Side-chain swaps in a minibinder against a VRR-NUC domain-containing protein

A leucine sat on a loop just past the end of a helix in the target, a VRR-NUC domain-containing protein, and side chains from a helical, 91-residue minibinder gathered around it. From there the site ran along that helix and across neighbouring strands rich in aromatic residues. All structures and effects described here were predicted by computation, and none was verified by measurement.

Target sequence: MTRYQFPKKRRSPRYLNASAGGSVASTPEVKVKRRVVEQLKELGAYYFYPVTGGYGSSGVPDIVGCFHGKFFAIECKAGSNKPTPLQQKNLDSIENALGAAIVVNEVNMNEVKTWLTNLL

Starting binder: GLKELRKELRKIKKLFKKQGNEALALIAMIMGYAMGQNLEAFELMLKFMKKNEKQLRAQAKTEEQKKAVDKFFKFVERALAFLEEEKKEKS

Predicted starting complex, target first:
Amino acid sequence: MTRYQFPKKRRSPRYLNASAGGSVASTPEVKVKRRVVEQLKELGAYYFYPVTGGYGSSGVPDIVGCFHGKFFAIECKAGSNKPTPLQQKNLDSIENALGAAIVVNEVNMNEVKTWLTNLL
Amino acid sequence: GLKELRKELRKIKKLFKKQGNEALALIAMIMGYAMGQNLEAFELMLKFMKKNEKQLRAQAKTEEQKKAVDKFFKFVERALAFLEEEKKEKS
Repeated sequence: MTRYQFPKKRRSPRYLNASAGGSVASTPEVKVKRRVVEQLKELGAYYFYPVTGGYGSSGVPDIVGCFHGKFFAIECKAGSNKPTPLQQKNLDSIENALGAAIVVNEVNMNEVKTWLTNLL
Repeated sequence: GLKELRKELRKIKKLFKKQGNEALALIAMIMGYAMGQNLEAFELMLKFMKKNEKQLRAQAKTEEQKKAVDKFFKFVERALAFLEEEKKEKS
């Protein structure tokens, strides 16, 4: 098992807004995504970003993964933004396939560890 | 091999889309992305599908839907067997 390791997906994209003064600032959505990934790493949950190219019109969730045999999907949003209709349809599809799905923003982004452990 | 599995998964995804099975079509699409980038994620998804096989098969109502889901779970078994053989050859 441990002799061969499948490559893991690297963390989310670095900087989407590169022109802000003397430092590069993350967008609010990237900050949410980063905080989510920190919690996934702390739990030892497996995760990846299913769509990373320029083909992002599918509405596929930002992060998918597996924790103790439960498939999960996480859609990250800035502030009070809601999933698009296509994104919501895909989150519903994940649940219909017996996975778990959640929409996360700055208000609930620290709750991901609890959310995942409660699925068990 | 892996190329044959990828071709099979694309056909299964198309069957699910044609039948309006949006849930399993999305799963097959995500599996396709995983297969191209991250075989550990692919394996975990296969195991998740196998764990829930009984409930997922029960969602199929028509004979055509049942045939598509049966093809999918036969694919799941074949893919898991392939990945297990790959691990033995790497040890």

The binder's second helix reached from target K89 and A97 across to P50 and V51. Its third helix ran from target Y46 past F71 to the loop leucine, L98. Both chains had a phenylalanine at position 48, distinguished here as binder F48 and target F48. Each step made one swap in the binder and was compared with the parent sequence, meaning the best design up to that point.

Step 1 was A34I, in the second helix, where the alanine rested against target F48. The predicted outcome was a loss of affinity. Isoleucine touched the same ring and found no new partner, while binder A23 lost target A97 and binder L44 lost target C66. The extra bulk may have propped the helices away from the surface. Alanine stayed.

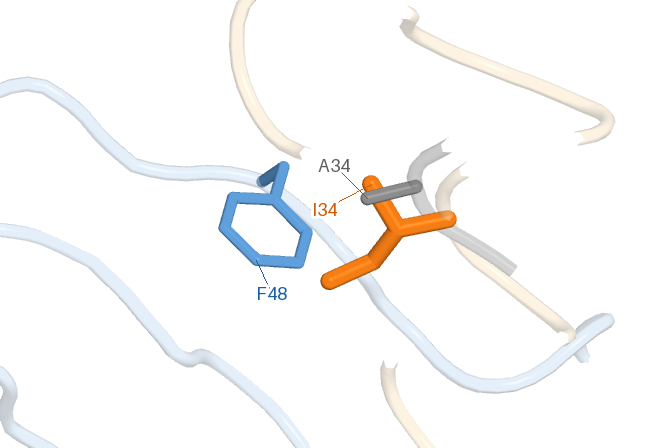
A34I beside target F48, with the old side chain in gray, the new one in orange and the target in blue. Throughout, dashed lines are the polar contacts of just the one model drawn; the text goes by what most predictions agree on, which may be fewer bonds.

Step 2, E22D, shortened a second-helix glutamate that lay against target K89 and formed a salt bridge with it. Versus the parent sequence, the variant was predicted to be the stronger binder. Aspartate kept both interactions, so the contacts alone did not explain the gain. With one fewer rotatable bond, it may have given up less freedom in pairing with the lysine. E22D was carried forward.

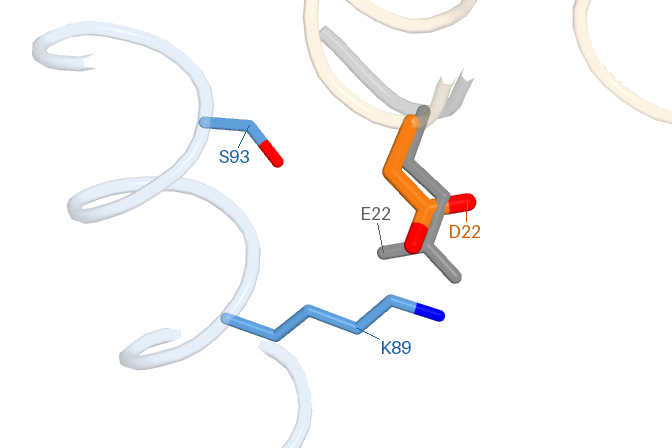
E22D with target K89 and S93.

Step 3, L44G, removed a third-helix side chain that nestled against target Y46 and C66. Introduced into the parent sequence, it produced a loss in modelled binding. Glycine only grazed C66. Binder N38 also lost its hydrogen bond to target Y46, and binder A23 and L26 parted from target A97 and S93, respectively. The swap probably left a gap in the nonpolar packing, and glycine tends to loosen helices as well. Leucine was retained.

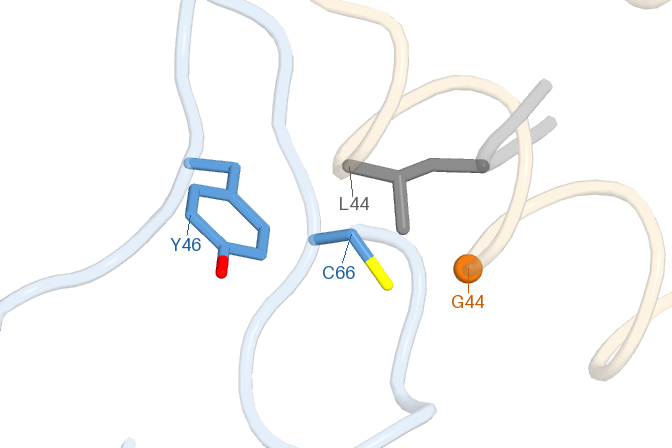
L44G with target Y46 and C66.

Step 4 was N52H, at a third-helix asparagine that touched target L98. The change was predicted to hurt binding badly. Histidine still met L98, leaving no obvious cause for so large a drop, although a rigid ring may have been harder to fit there than a small amide. The swap was dropped.

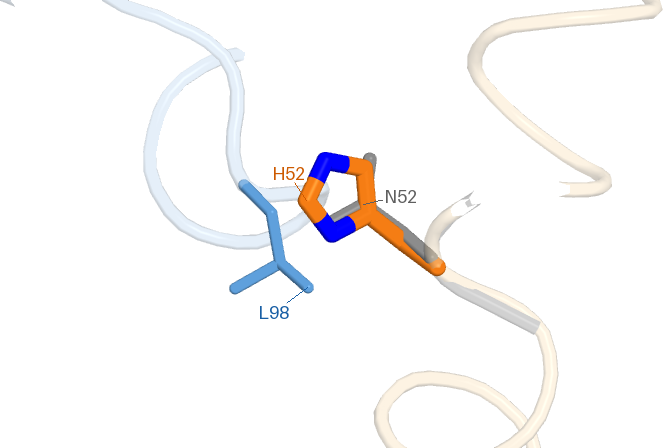
N52H next to target L98.

Step 5, L26I, altered a second-helix leucine that lay along target N90, S93 and I94. Following this swap, the binder was expected to hold the target far more tightly. Isoleucine had the same partners, and binder A23 lost its contact with target S93, so the gain did not come from reaching new residues. Isoleucine is the same size as leucine but branches closer to the backbone, a shape that perhaps fitted the target helix better. L26I joined E22D in the parent sequence.

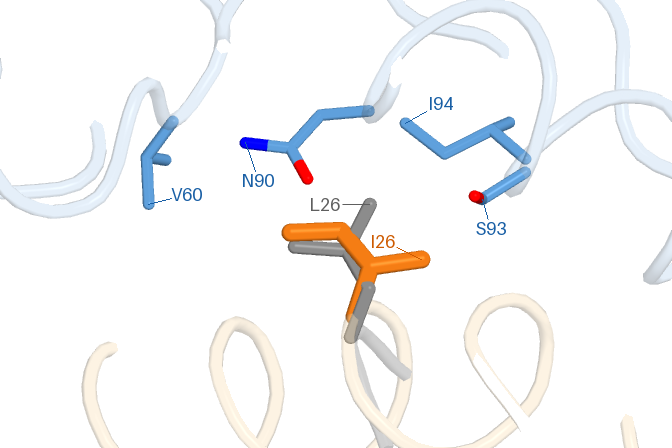
L26I among target V60, N90, S93 and I94.

Step 6, L56V, trimmed a third-helix leucine that covered target A97 and L98. The change sharply decreased the binder's computed affinity. The variant could not be placed reliably on the target, so its contacts were unknown. Valine is shorter than leucine and less suited to a helix, and either property could have mattered. Leucine remained.

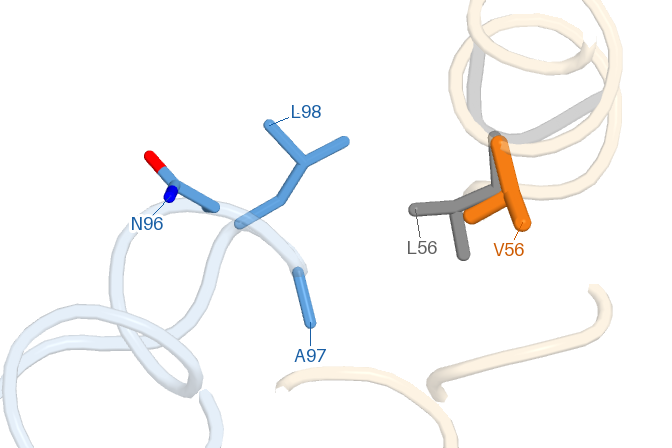
L56V, with the variant laid onto the earlier design's pose, near target N96, A97 and L98.

Step 7 was A23L, at a second-helix alanine facing target N96 and A97. The prediction was a large loss of affinity, and no trustworthy bound arrangement emerged. An alanine at an interface often marks a place where two backbones come close, so leucine plausibly had too little room. It was not kept.

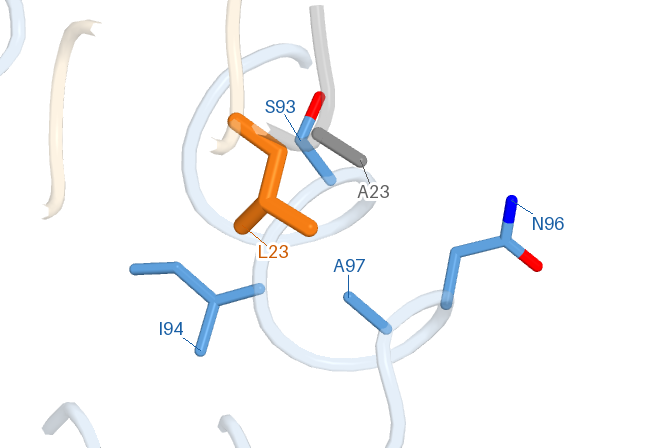
A23L with target S93, I94, N96 and A97.

Step 8, Y33E, replaced a second-helix tyrosine that lay across the target loop at P50, V51 and T52. Compared with the parent sequence, the variant was modelled as a much weaker binder. Glutamate left that loop and touched target F48 instead, while binder A23 regained target S93. A broad ring can cover proline and valine well, whereas a carboxylate probably paid a price for shedding water beside such nonpolar groups. Tyrosine stayed.

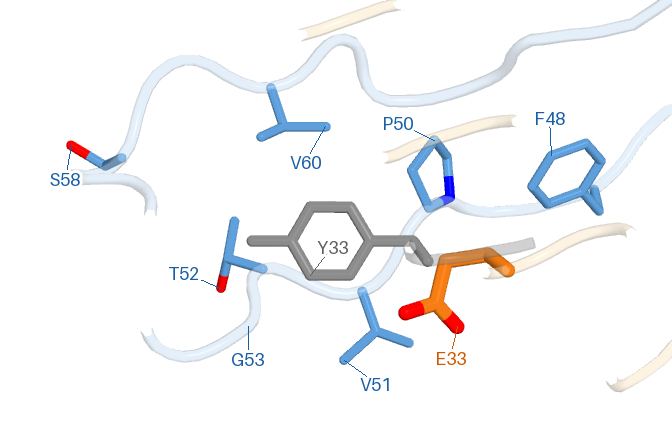
Y33E with nearby target residues including F48, P50, V51 and T52.

Step 9, A23M, again changed the alanine opposite target N96 and A97. Placed in the parent sequence, it produced a steep loss in predicted binding. As with leucine, the binder's position on the target was uncertain. Methionine is unbranched and flexible, which suggested that the difficulty lay in volume more than in any one shape. Alanine was retained.

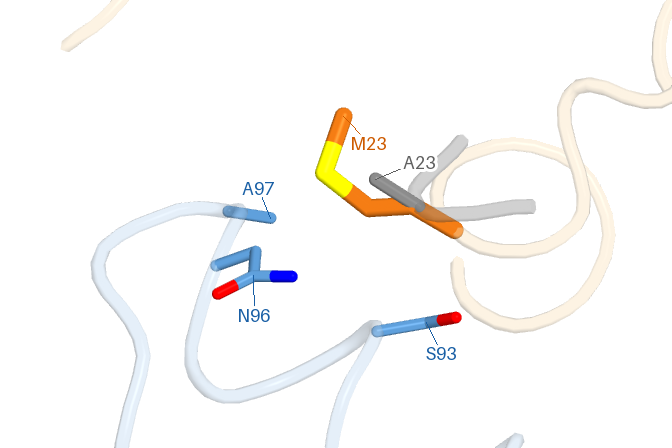
A23M facing target S93, N96 and A97.

Step 10 was Q55M, at a third-helix glutamine that leaned on target L98. The change was computed to hurt binding severely. Methionine touched L98 too, and the contacts offered no explanation. Pairing one nonpolar side chain with another was evidently no guarantee of improvement, and glutamine stayed.

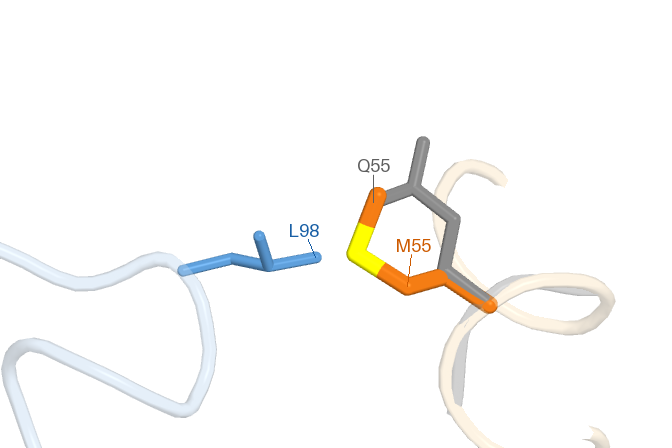
Q55M beside target L98, with the old binder laid onto the new pose.

Step 11, A41V, enlarged a third-helix alanine that sat against target Y46 and F48. After this swap, the binder was predicted to bind more tightly. Valine kept those partners and added target Y47. Elsewhere, binder I30 reached target I94, and binder Y33 and Q37 both met target F48. The added methyl groups probably filled spare room over the aromatic strand and helped the neighbouring helix settle. A41V was carried forward with E22D and L26I.

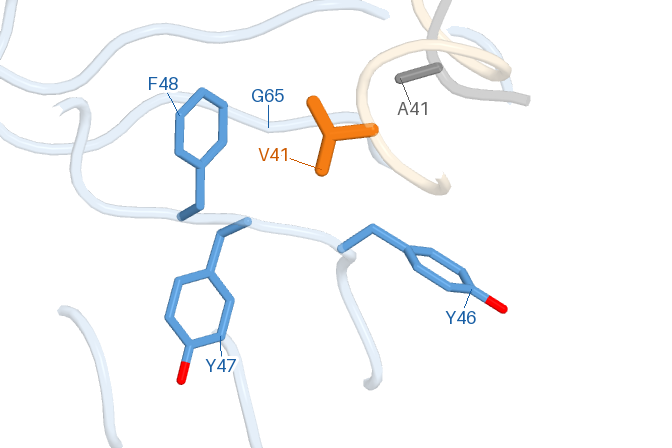
A41V with target Y46, Y47, F48 and G65.

Step 12, L44Y, put an aromatic ring in place of the leucine on target Y46 and C66. Within the binder, this change decreased the modelled affinity. Tyrosine kept C66, touched target G69 and formed hydrogen bonds to the backbone of target H68 and G69. However, it gave up Y46, and binder Y33 lost a contact with target V60. New hydrogen bonds often just replace bonds to water, and these may not have repaid the lost packing on Y46, which glycine had also forfeited. Leucine remained.

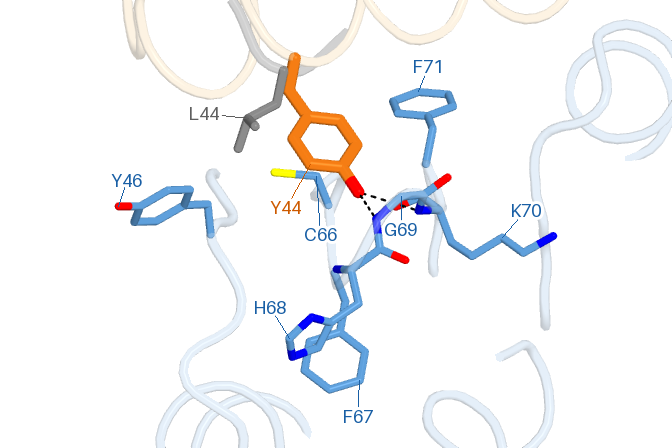
L44Y with target Y46 and the stretch from C66 to F71.

Step 13 was K90R, in the binder's fourth helix, where the lysine had no lasting contact with the target. The predicted outcome was essentially unchanged affinity. Arginine found no stable partner either, so exchanging one positive side chain for another presumably left the interface alone. The parent sequence stood.

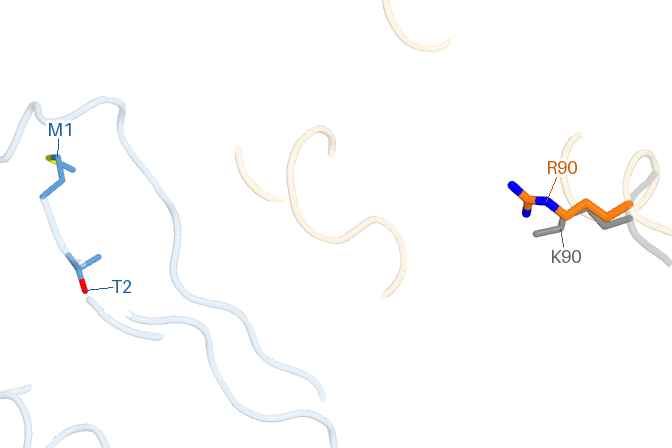
Binder swap K90R with target M1 and T2.

Step 14, E40K, reversed the charge of a third-helix glutamate lying against target Y46. Versus the parent sequence, the variant was expected to be about as good a binder. Lysine also lay against Y46, suggesting that this contact used the hydrocarbon stem common to both residues more than the charged tip. Glutamate was kept.

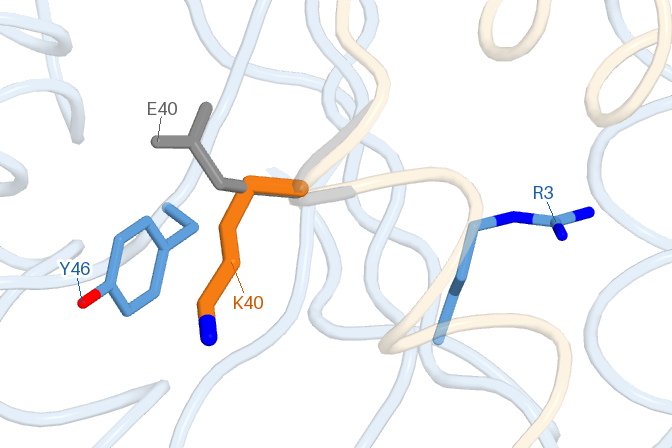
E40K with target R3 and Y46.

Step 15, F48T, changed the binder's own F48, a third-helix residue lodged among target K70, F71, L98 and G99. Introduced into the parent sequence, it produced a large loss in computed binding. Threonine retained F71 and hydrogen-bonded to the backbone of target G69, but the binder shifted. Binder A23, M29 and I30 picked up target S93, Y55 and F48, respectively, while binder D22 no longer rested on target K89 and A23 left target N96 and A97. The ring had probably anchored the binder by filling a space that a small polar residue could not. The swap was discarded.

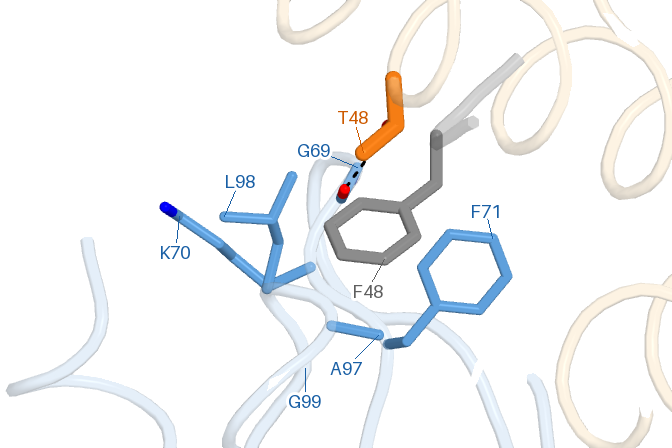
Binder swap F48T among target G69, K70, F71, A97, L98 and G99.

Step 16 was E86F, at a fourth-helix glutamate with no persistent target partner. The change was predicted to be roughly neutral for binding. Phenylalanine likewise failed to engage the target, probably because the position lay outside the binding face. It was not adopted.

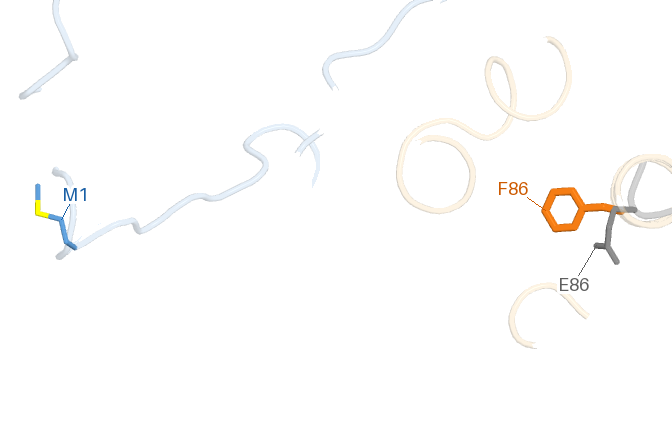
E86F with target M1.

Step 17, Q55I, put a branched side chain in place of the glutamine beside target L98. Following the swap, the binder was expected to bind about as tightly as the parent sequence. Isoleucine maintained the L98 contact. Since it is nonpolar too, loss of the amide alone was unlikely to explain methionine's poor showing. Shape, or the change of parent between those steps, may have mattered. Glutamine stayed.

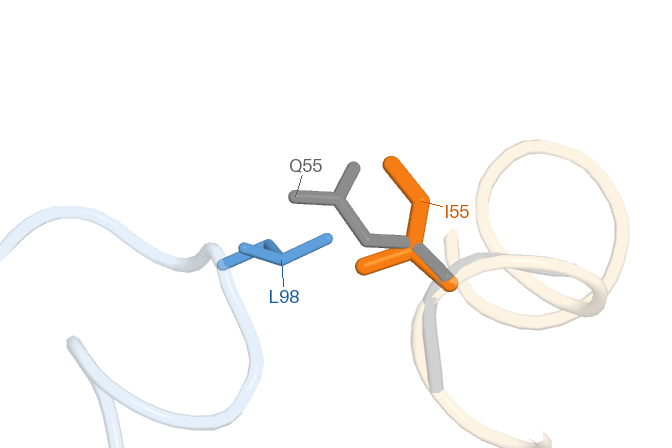
Q55I next to target L98.

Step 18, A23F, set a ring where the alanine met target N96 and A97. The change greatly decreased the binder's predicted affinity. Phenylalanine reached target S93, I94, A97 and L98, but binder I26 lost S93 and I94, and binder I27 lost A97. The ring seemed to gain its contacts by wedging its neighbours off the target helix, consistent with the crowding inferred for leucine and methionine. Alanine remained.

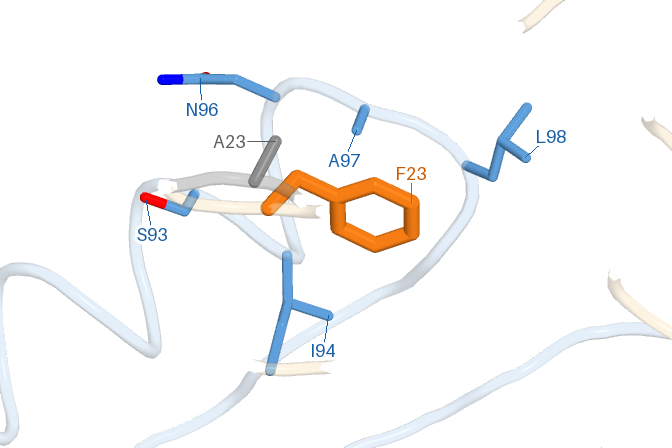
A23F with target S93, I94, N96, A97 and L98.

Step 19 was I30T, at a second-helix isoleucine seated on target V64, F71 and I94. The predicted outcome was a large loss of affinity. Threonine touched target F48, V64, G65 and F71, and the binder moved. Binder A23, M29 and A34 gained target S93, P50 and Y46, respectively, while D22 lost its packing against target K89 and A23 came away from target N96 and A97. A smaller side chain bearing a hydroxyl was probably a poor match for this oily patch. Isoleucine was retained.

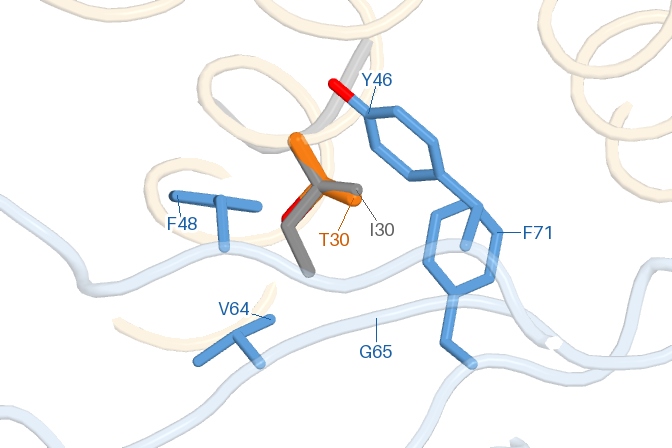
I30T, with the old binder laid onto the new pose, among target Y46, F48, V64, G65 and F71.

The best design overall combined E22D, L26I and A41V. It was predicted to bind far better than the starting binder, and its interface was modelled with confidence.

Final binder: GLKELRKELRKIKKLFKKQGNDALAIIAMIMGYAMGQNLEVFELMLKFMKKNEKQLRAQAKTEEQKKAVDKFFKFVERALAFLEEEKKEKS

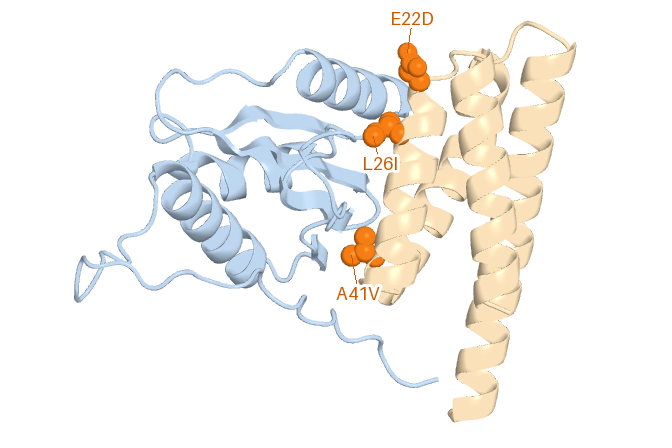
The whole final complex, with the target in pale blue, the binder in pale orange and the side chains changed by E22D, L26I and A41V as orange spheres.

Taken together, the predictions favored a closely fitted nonpolar face on the binder's second and third helices. On the second, they favored isoleucine at 26 against the target helix, isoleucine at 30 over target V64, F71 and I94, and tyrosine at 33 across the target loop around P50. At the edge, aspartate at 22 was preferred to glutamate as the partner for target K89. On the third helix, they favored valine at 41 and leucine at 44 beside target Y46, with phenylalanine at 48, asparagine at 52 and leucine at 56 around target L98. Glutamine and isoleucine served about equally at 55.

The predictions argued against bulk in place of the alanines at binder positions 23 and 34, smaller side chains at 30, 44, 48 and 56, and an acid at 33. Tyrosine at 44, histidine at 52 and methionine at 55 were also disfavored, while the swaps tried at 40, 86 and 90 made little difference. Every predicted gain against this target came from a modest change in length or branching that preserved the chemistry of an existing contact.